Biochemist: Which surface of the target does the binder cover? The target is a GIY-YIG nuclease family protein from Morganellaceae, and the design is a 63-residue minibinder.

Target sequence: MTQLTVKTHSSVTEAPTMTSLEMVDYINAIAKVSDDAKTIDELNWCLDSIEKLRQSLPDKYRPLCKAIFCHTNSMLSSRIAGETESENEEGIYVIEFDDGYVKIGMTGNFPHRLRVVANQTAAKVIRKEFIPCSNPSKVESMVHRHFCDVRGNGEFFKASFDDCLHIAKAWASKYSSGKPFPK

Starting binder: MEEKYTDEDLEEVLNKMEKIQEKIEKSDSDEEYDKYQKKLKKYVKLGREIAIDLLLQEAEEEQ

Predicted complex (target, then binder):
């Protein structure tokens, strides 16, 4: 990949750094890995490469790059989530993203929730935890209140994963006997 | 190889992908999620093919 100096665009300060043929080669390289991806590392490489491509392509291709990124990210998250064979209990989840935000929410089906969240975001999931508890709605409210000063859009918080997890566990233990919420 | 894609073809695929992503977001089950993810995968492959074709046409015009 050529890093520098495409001077075919004398009047535009934001000129692309890639030629059209280089962009085609890059798209094909990403597709080959994505179609045959066997590991989390390969999927992470694809996500990083799609983001670089998005920044280099003309504006008309950027929505396509975003859609491909989100689809690839959902594949990654499904692989990370894929070990759970039993129904998830009700509880609270904490998910760290590579953009410095942590999502804190509640669910009755964490593997499904994790797949949906990964499909909706352009940020990669770094770490995740699920904490079963009897009153997840109350626990969520208390945890959100604790981090209210660092809250971004929605249920995202600019705080460390470890802090969020510690506080979430503390509140969950107050409302949990170690079993799922009664059906 | 005989057919050339257009910018309108790209827009059409992007619109279809967007609608499928909305269905995935609203899914209530893993079965519904997987159904729409499979459809989305087909459009991801088509979108890449269209982008490659459009970029190749641009490369010819740059000569």
């Amino acid at each position: 990949m050529t890093q520098l100096t495409v001077k075919t665009h004398s009047s535009v300060t934001e000129a692309p750094t890639m030629t059209s043929l280089e962009m085609v080669d890059y798209i094909n390289a990403i597709a080959k890995v994505s179609d045959d991806a066997k590991t989390i590392d390969e999927l992470n490489w694809c996500l990083d490469s799609i983001e670089k491509l998005r920044q280099s392509l003309p504006d008309k291709y950027r929505p396509l790059c975003k859609a491909i990124f989100c689809h690839t990210n959902s594949m990654l998250s499904s692989r990370i989530a894929g070990e759970t064979e039993s129904e998830n209990e009700e509880g609270i989840y904490v998910i760290e993203f590579d953009d410095g935000y942590v999502k804190i929410g509640m669910t009755g089906n964490f593997p499904h929730r994790l797949r949906v969240v990964a499909n909706q975001t352009a940020a990669k999931v770094i770490r995740k935890e699920f904490i079963p508890c009897s009153n997840p709605s109350k626990v969520e409210s208390m945890v959100h209140r604790h981090f209210c000063d660092v809250r971004g859009n929605g249920e995202f918080f600019k705080a460390s994963f470890d802090d969020c997890l510690h506080i979430a566990k503390a509140w969950a233990s107050k409302y949990s006997s170690g079993k799922p919420f009664p059906k | 190889m005989e057919e050339k894609y257009t910018d309108e073809d790209l827009e059409e695929v992007l619109n279809k992908m967007e609608k499928i992503q909305e269905k995935i977001e609203k899914s209530d089950s893993d079965e519904e999620y997987d159904k729409y993810q499979k459809k989305l995968k087909k459009y991801v492959k088509l979108g890449r093919e269209i982008a490659i074709d459009l970029l190749l046409q641009e490369a010819e015009e740059e000569q």

Structural biologist: The binder's two helices lie across a largely nonpolar, helical surface formed by target residues Ser20 to Ala31 and Lys60 to Ser74. The starting design also reaches the target's stretch from His112 to Gln120. Every structure and change in binding I describe is a computational prediction, not a measurement.

Biochemist: With the starting design as the template, what does D34H do?

Structural biologist: Computed binding stays about the same. Asp34, on the binder's second helix, forms a salt bridge with the target's Arg115, whereas histidine finds no lasting partner. The neighbouring binder Tyr33 loses some of its hold too, while binder Gln21 and Lys41 settle against target Ala67 and His71. The salt bridge seems dispensable, and the template is unchanged.

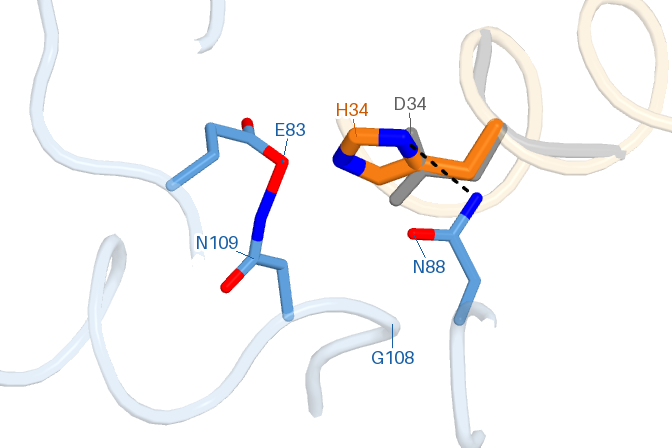
D34H with the old binder overlaid on the new pose, showing the old side chain in gray, the new one in orange and target Glu83, Asn88, Gly108 and Asn109 in blue. Dashes in these pictures mark polar contacts in a single prediction; the discussion ignores those that don't recur across predictions.

Biochemist: What about L10F, on the first helix?

Structural biologist: There is little change in computed binding. Leucine rests against the target's Tyr61, and the larger phenylalanine also reaches its Leu64. Other contacts shift, including loss of the bridge from binder Asp34 to target Arg115. The extra nonpolar contact brings no net benefit, so leucine stays.

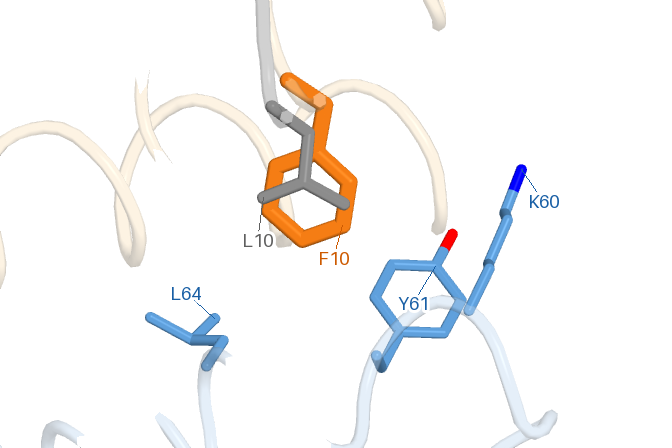
L10F beside target Lys60, Tyr61 and Leu64.

Biochemist: How does the L55Y mutant fare?

Structural biologist: Computed binding goes down. On the second helix, Leu55 nestles among the target's Ser20, Met23, Val24, Leu57 and Tyr61. Tyrosine gains a backbone hydrogen bond with Tyr61 but loses Val24, and binder Ala59 parts from target Leu21. A long ring with a polar tip probably fits this greasy hollow less well than leucine, which is retained.

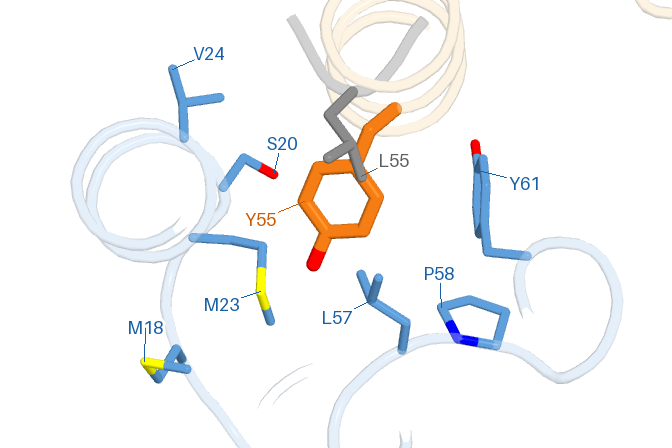
L55Y among target Ser20, Met23, Val24, Leu57 and Tyr61.

Biochemist: And Q21M?

Structural biologist: Computed binding goes up. Gln21, on the first helix, only grazes the target's Ala67, Cys70 and Asn119, while methionine lies firmly against its Lys66, Ala67 and Cys70. A flexible nonpolar chain plausibly suits alanine, cysteine and the hydrocarbon stem of lysine better than an amide does. Among other shifts, binder Leu10 gains contact with target Lys60, and binder Gln37 loses its hydrogen bond to target His71. This mutant becomes the template.

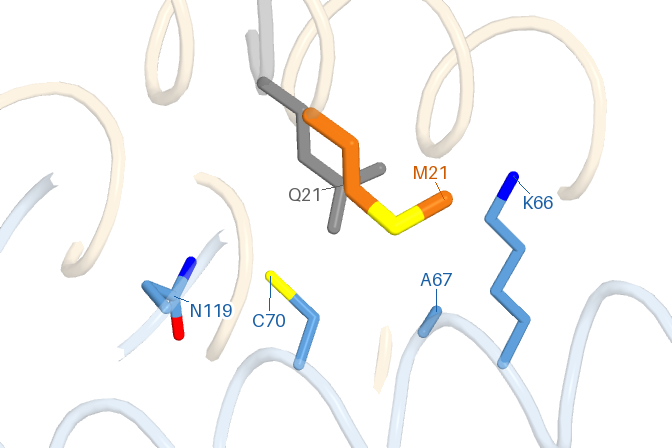
Q21M with target Lys66, Ala67, Cys70 and Asn119.

Biochemist: What happens with E62N, near the binder's C terminus?

Structural biologist: Computed binding holds level. Glutamate makes a hydrogen bond to the target's Ser20, and the shorter asparagine has no persistent contact. A bond at the end of a helix, competing with water, may be worth little. The mutation is not carried forward.

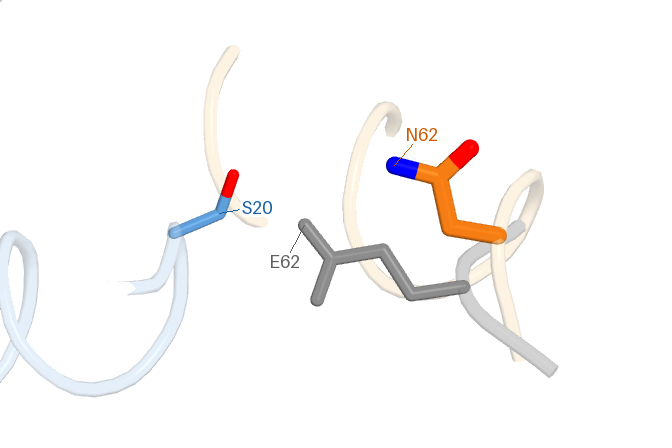
E62N and target Ser20.

Biochemist: Does D7E change anything?

Structural biologist: Computed binding is much as before. Either acid, early in the first helix, forms a salt bridge with the target's Lys60, so the extra length appears unimportant. Binder Glu18 also comes to touch target Pro63, but the template keeps Asp7.

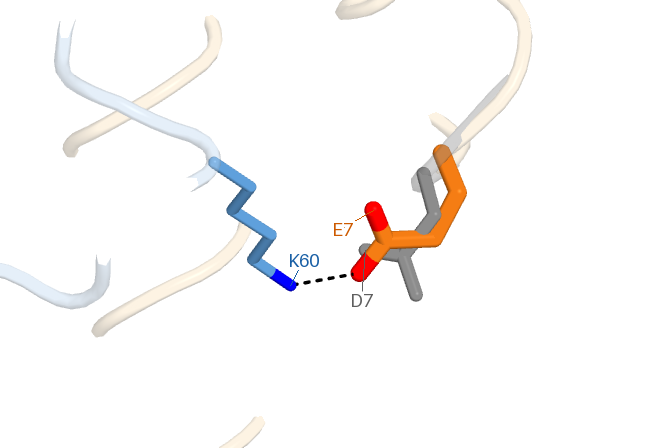
D7E and target Lys60.

Biochemist: What does L10A give?

Structural biologist: It leaves computed binding about where it is. Alanine gives up leucine's contacts with the target's Lys60 and Tyr61, and binder Leu55 also loses Tyr61. However, binder Leu14 picks up that ring, which may compensate. Since both phenylalanine and alanine are tolerated, size seems to matter little here. Leu10 remains.

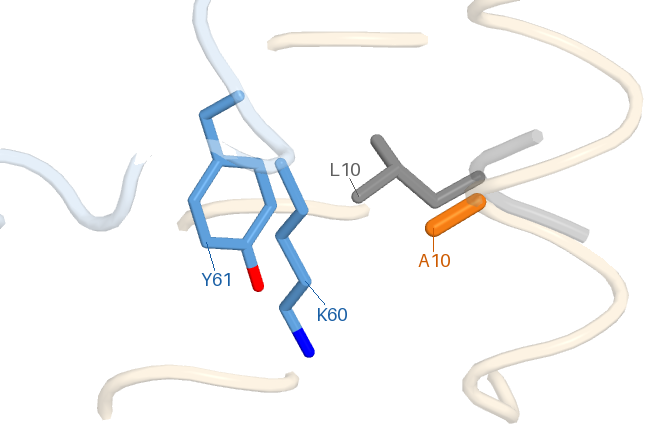
L10A near target Lys60 and Tyr61.

Biochemist: And R48N, midway along the second helix?

Structural biologist: Computed binding hardly moves. In the template, arginine stretches across the target's Ile27, Ala31 and Ile68, whereas asparagine reaches only Ile27. That wider coverage apparently adds little, though the template retains Arg48.

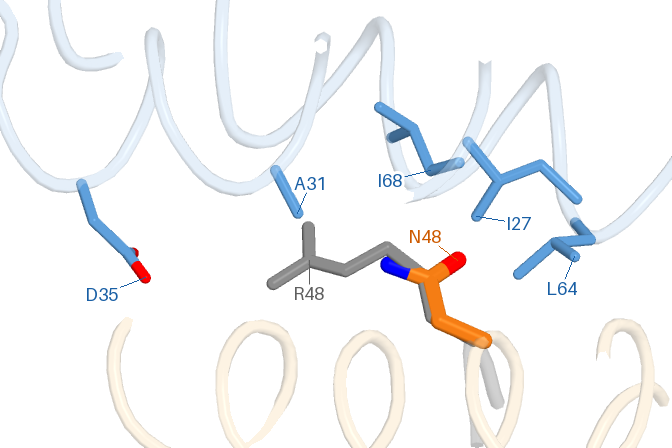
R48N with target Ile27, Ala31, Asp35, Leu64 and Ile68.

Biochemist: What is the outcome for L14W?

Structural biologist: Computed binding goes down sharply. Leu14, on the first helix, sits against the target's Pro63 and Leu64, and tryptophan touches the same residues, so the contacts alone do not explain the drop. My inference is that the bulky indole is hard to accommodate between the helices. Leucine stays.

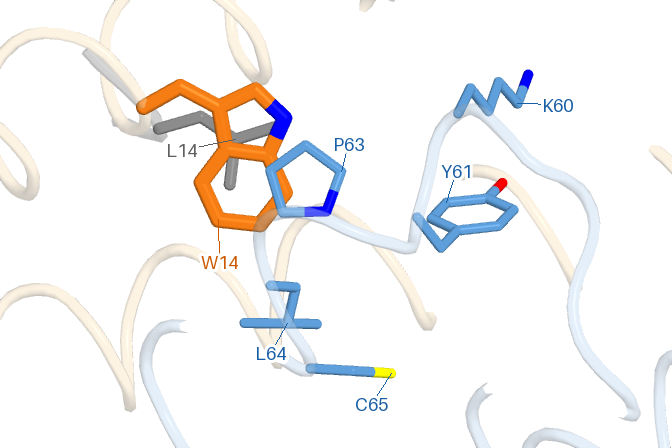
L14W beside target Lys60, Tyr61, Pro63 and Leu64.

Biochemist: How about M17F, a turn further along?

Structural biologist: Computed binding is essentially unchanged. Phenylalanine meets the target's Leu64 and Ala67 just as methionine does, and binder Gln37 gains a hydrogen bond to target Asn119. This nonpolar spot seems to accept a ring without rewarding it, and the mutation is not adopted.

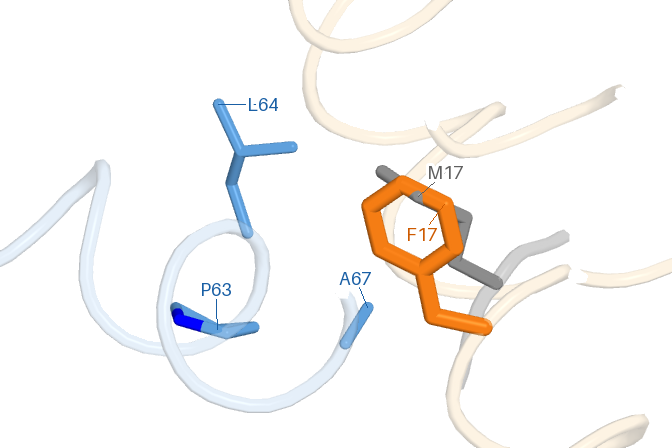
M17F with target Pro63, Leu64 and Ala67.

Biochemist: What comes of A51H?

Structural biologist: Computed binding goes down a long way. Ala51, on the second helix, tucks its methyl group against the target's Tyr61. With histidine, the binder cannot be placed reliably, so I cannot describe new contacts. A rigid, polar ring may be unwelcome in such close, nonpolar surroundings. The template keeps alanine.

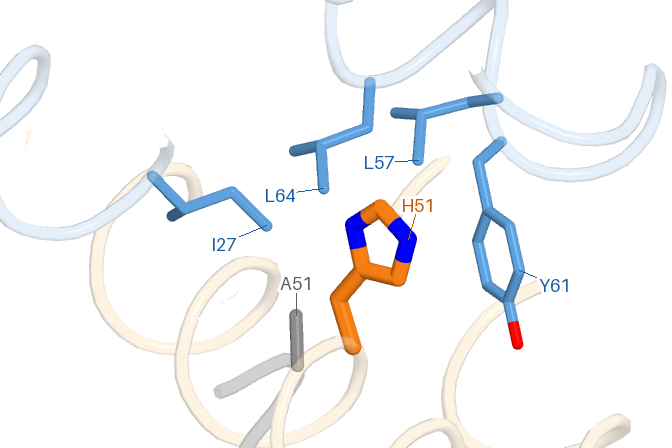
A51H with target Ile27, Leu57, Tyr61 and Leu64.

Biochemist: Back at binder position 21, what does M21I do?

Structural biologist: With isoleucine, computed binding goes down. It preserves methionine's contacts with the target's Ala67 and Cys70 but misses Lys66. Being nonpolar is apparently not the whole requirement, and methionine's longer, unbranched chain probably follows this surface better. Met21 stays.

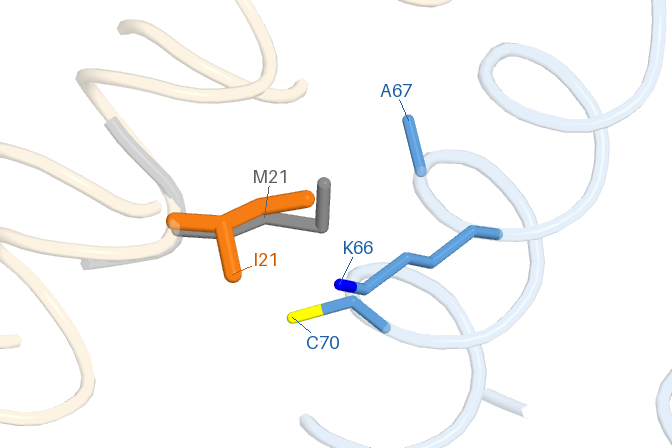
M21I beside target Lys66, Ala67 and Cys70.

Biochemist: And the A51I mutant?

Structural biologist: Its computed binding is comparable to the template's. Isoleucine keeps alanine's contact with the target's Tyr61 and adds its Leu64. Elsewhere, hydrogen bonds to target Ser78 and Gln120 appear, while binder Met21 loses target Lys66. Since a larger side chain can fit, histidine's trouble more likely lies in polarity or shape than in size alone. Ala51 is retained.

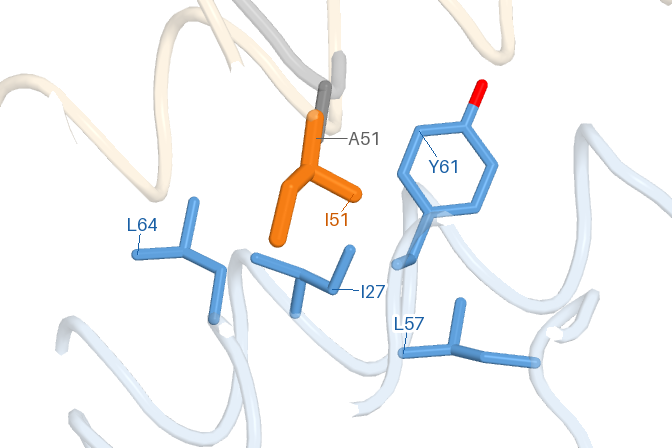
A51I with target Ile27, Leu57, Tyr61 and Leu64.

Biochemist: What about the same substitution further along, A59I?

Structural biologist: Here computed binding goes down. Near the end of the second helix, alanine touches the target's Leu21, and isoleucine adds its Ser20. Far away, binder Asp30 and Tyr33 lose close contact with target His112 and Val116. The branched side chain may nudge the binder out of its seat, although that is speculation. Alanine stays.

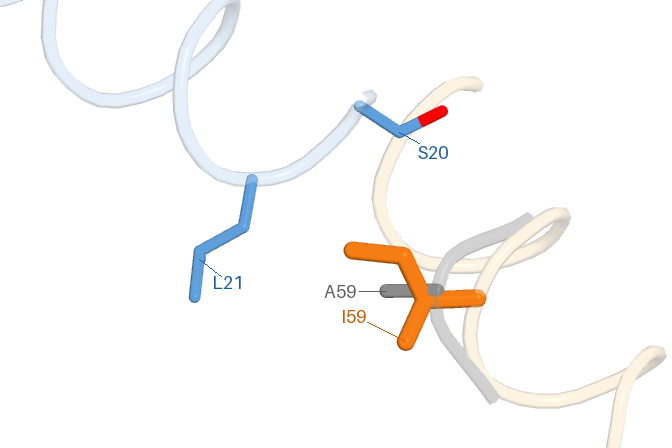
A59I next to target Ser20 and Leu21.

Biochemist: How does Q37Y turn out?

Structural biologist: Computed binding goes down for this mutant. Gln37, early in the second helix, touches and hydrogen-bonds to the target's Ser74. Tyrosine still touches Ser74 but leans on target His71 and bonds to it instead. Despite gains elsewhere, binder Met21 loses target Cys70, and binder Leu40 loses His71. The ring may make its contacts at its neighbours' expense, and glutamine is kept.

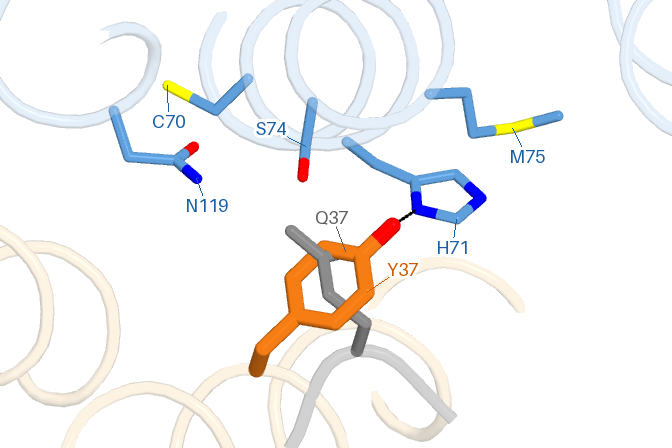
Q37Y among target Cys70, His71, Ser74, Met75 and Asn119.

Biochemist: What does M17L do?

Structural biologist: Computed binding goes up. Methionine touches the target's Leu64 and Ala67, while leucine touches only Ala67, and binder Gln37 sits less snugly against target Ser74. The contacts therefore do not account for the gain. Leucine favors helices and has less flexibility to lose on binding than methionine, and it may match the site's shape better than phenylalanine. The mutation joins Q21M in the template.

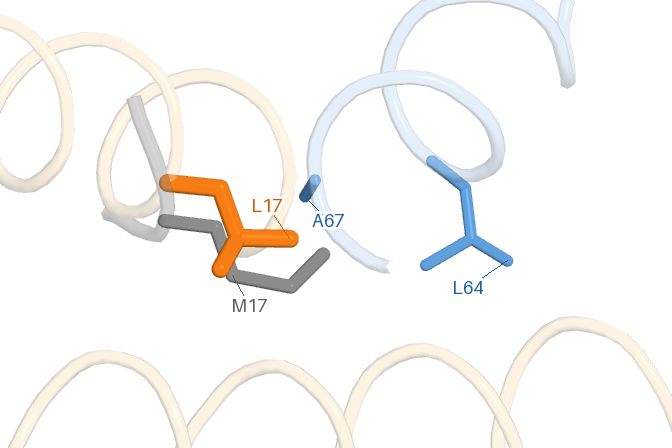
M17L beside target Leu64 and Ala67.

Biochemist: And I52V?

Structural biologist: Computed binding shows no real change. On the second helix, both isoleucine and valine rest against the target's Val24 and Ile27, suggesting that the smaller branched side chain covers the patch adequately. The template keeps Ile52.

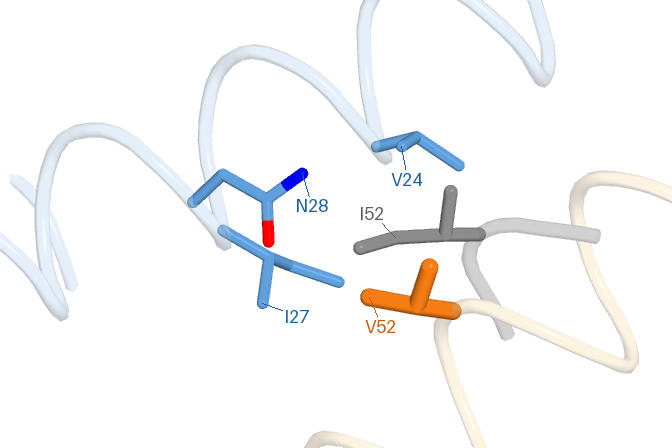
I52V with target Val24, Ile27 and Asn28.

Biochemist: Which design comes out best overall?

Structural biologist: The one carrying Q21M and M17L. Its computed binding is far above that of the starting design, and its interface is predicted with confidence. Its steady contacts all fall on the helical surface, with none left on the target's His112 to Gln120 stretch.

Final binder: MEEKYTDEDLEEVLNKLEKIMEKIEKSDSDEEYDKYQKKLKKYVKLGREIAIDLLLQEAEEEQ

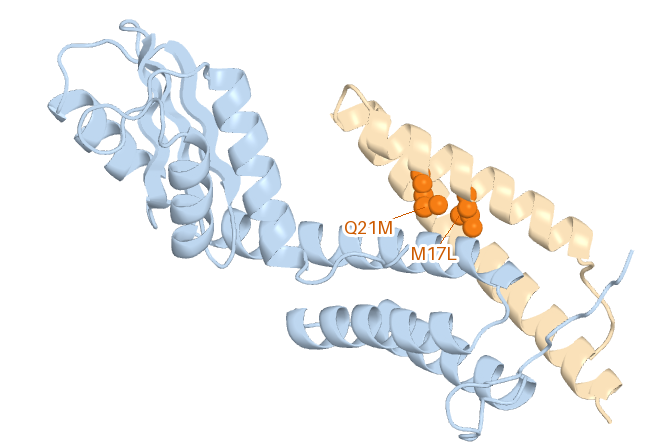
The whole final complex, with the target in pale blue, the binder in pale orange and the side chains changed by M17L and Q21M as orange spheres.

Biochemist: So what does this target want from a binder?

Structural biologist: The predictions favor a nonpolar face of closely fitting, mostly aliphatic side chains. On the binder's first helix, that means leucine at 14 against target Pro63 and Leu64, leucine at 17 against target Ala67, and a long, flexible methionine at 21 across target Lys66, Ala67 and Cys70.

On the second helix, they favor leucine at 55 in the hollow around target Val24 and Tyr61, a small alanine at 59, and glutamine at 37 bonding to target Ser74. Position 51 takes alanine or isoleucine, and 52 takes isoleucine or valine. Binder Leu40, Lys41, Val44 and Leu56 extend the contact surface, and binder Asp7 and Glu58 pair with target Lys60, though of these only Asp7 is varied. Binder positions 10, 34, 48 and 62 can each shed contacts at little predicted cost.

The predictions argue against tryptophan at 14 and histidine at 51 above all, and also against tyrosine at 37 or 55 and isoleucine at 21 or 59. On this surface, a side chain's fit appears to matter more than how many target residues it touches.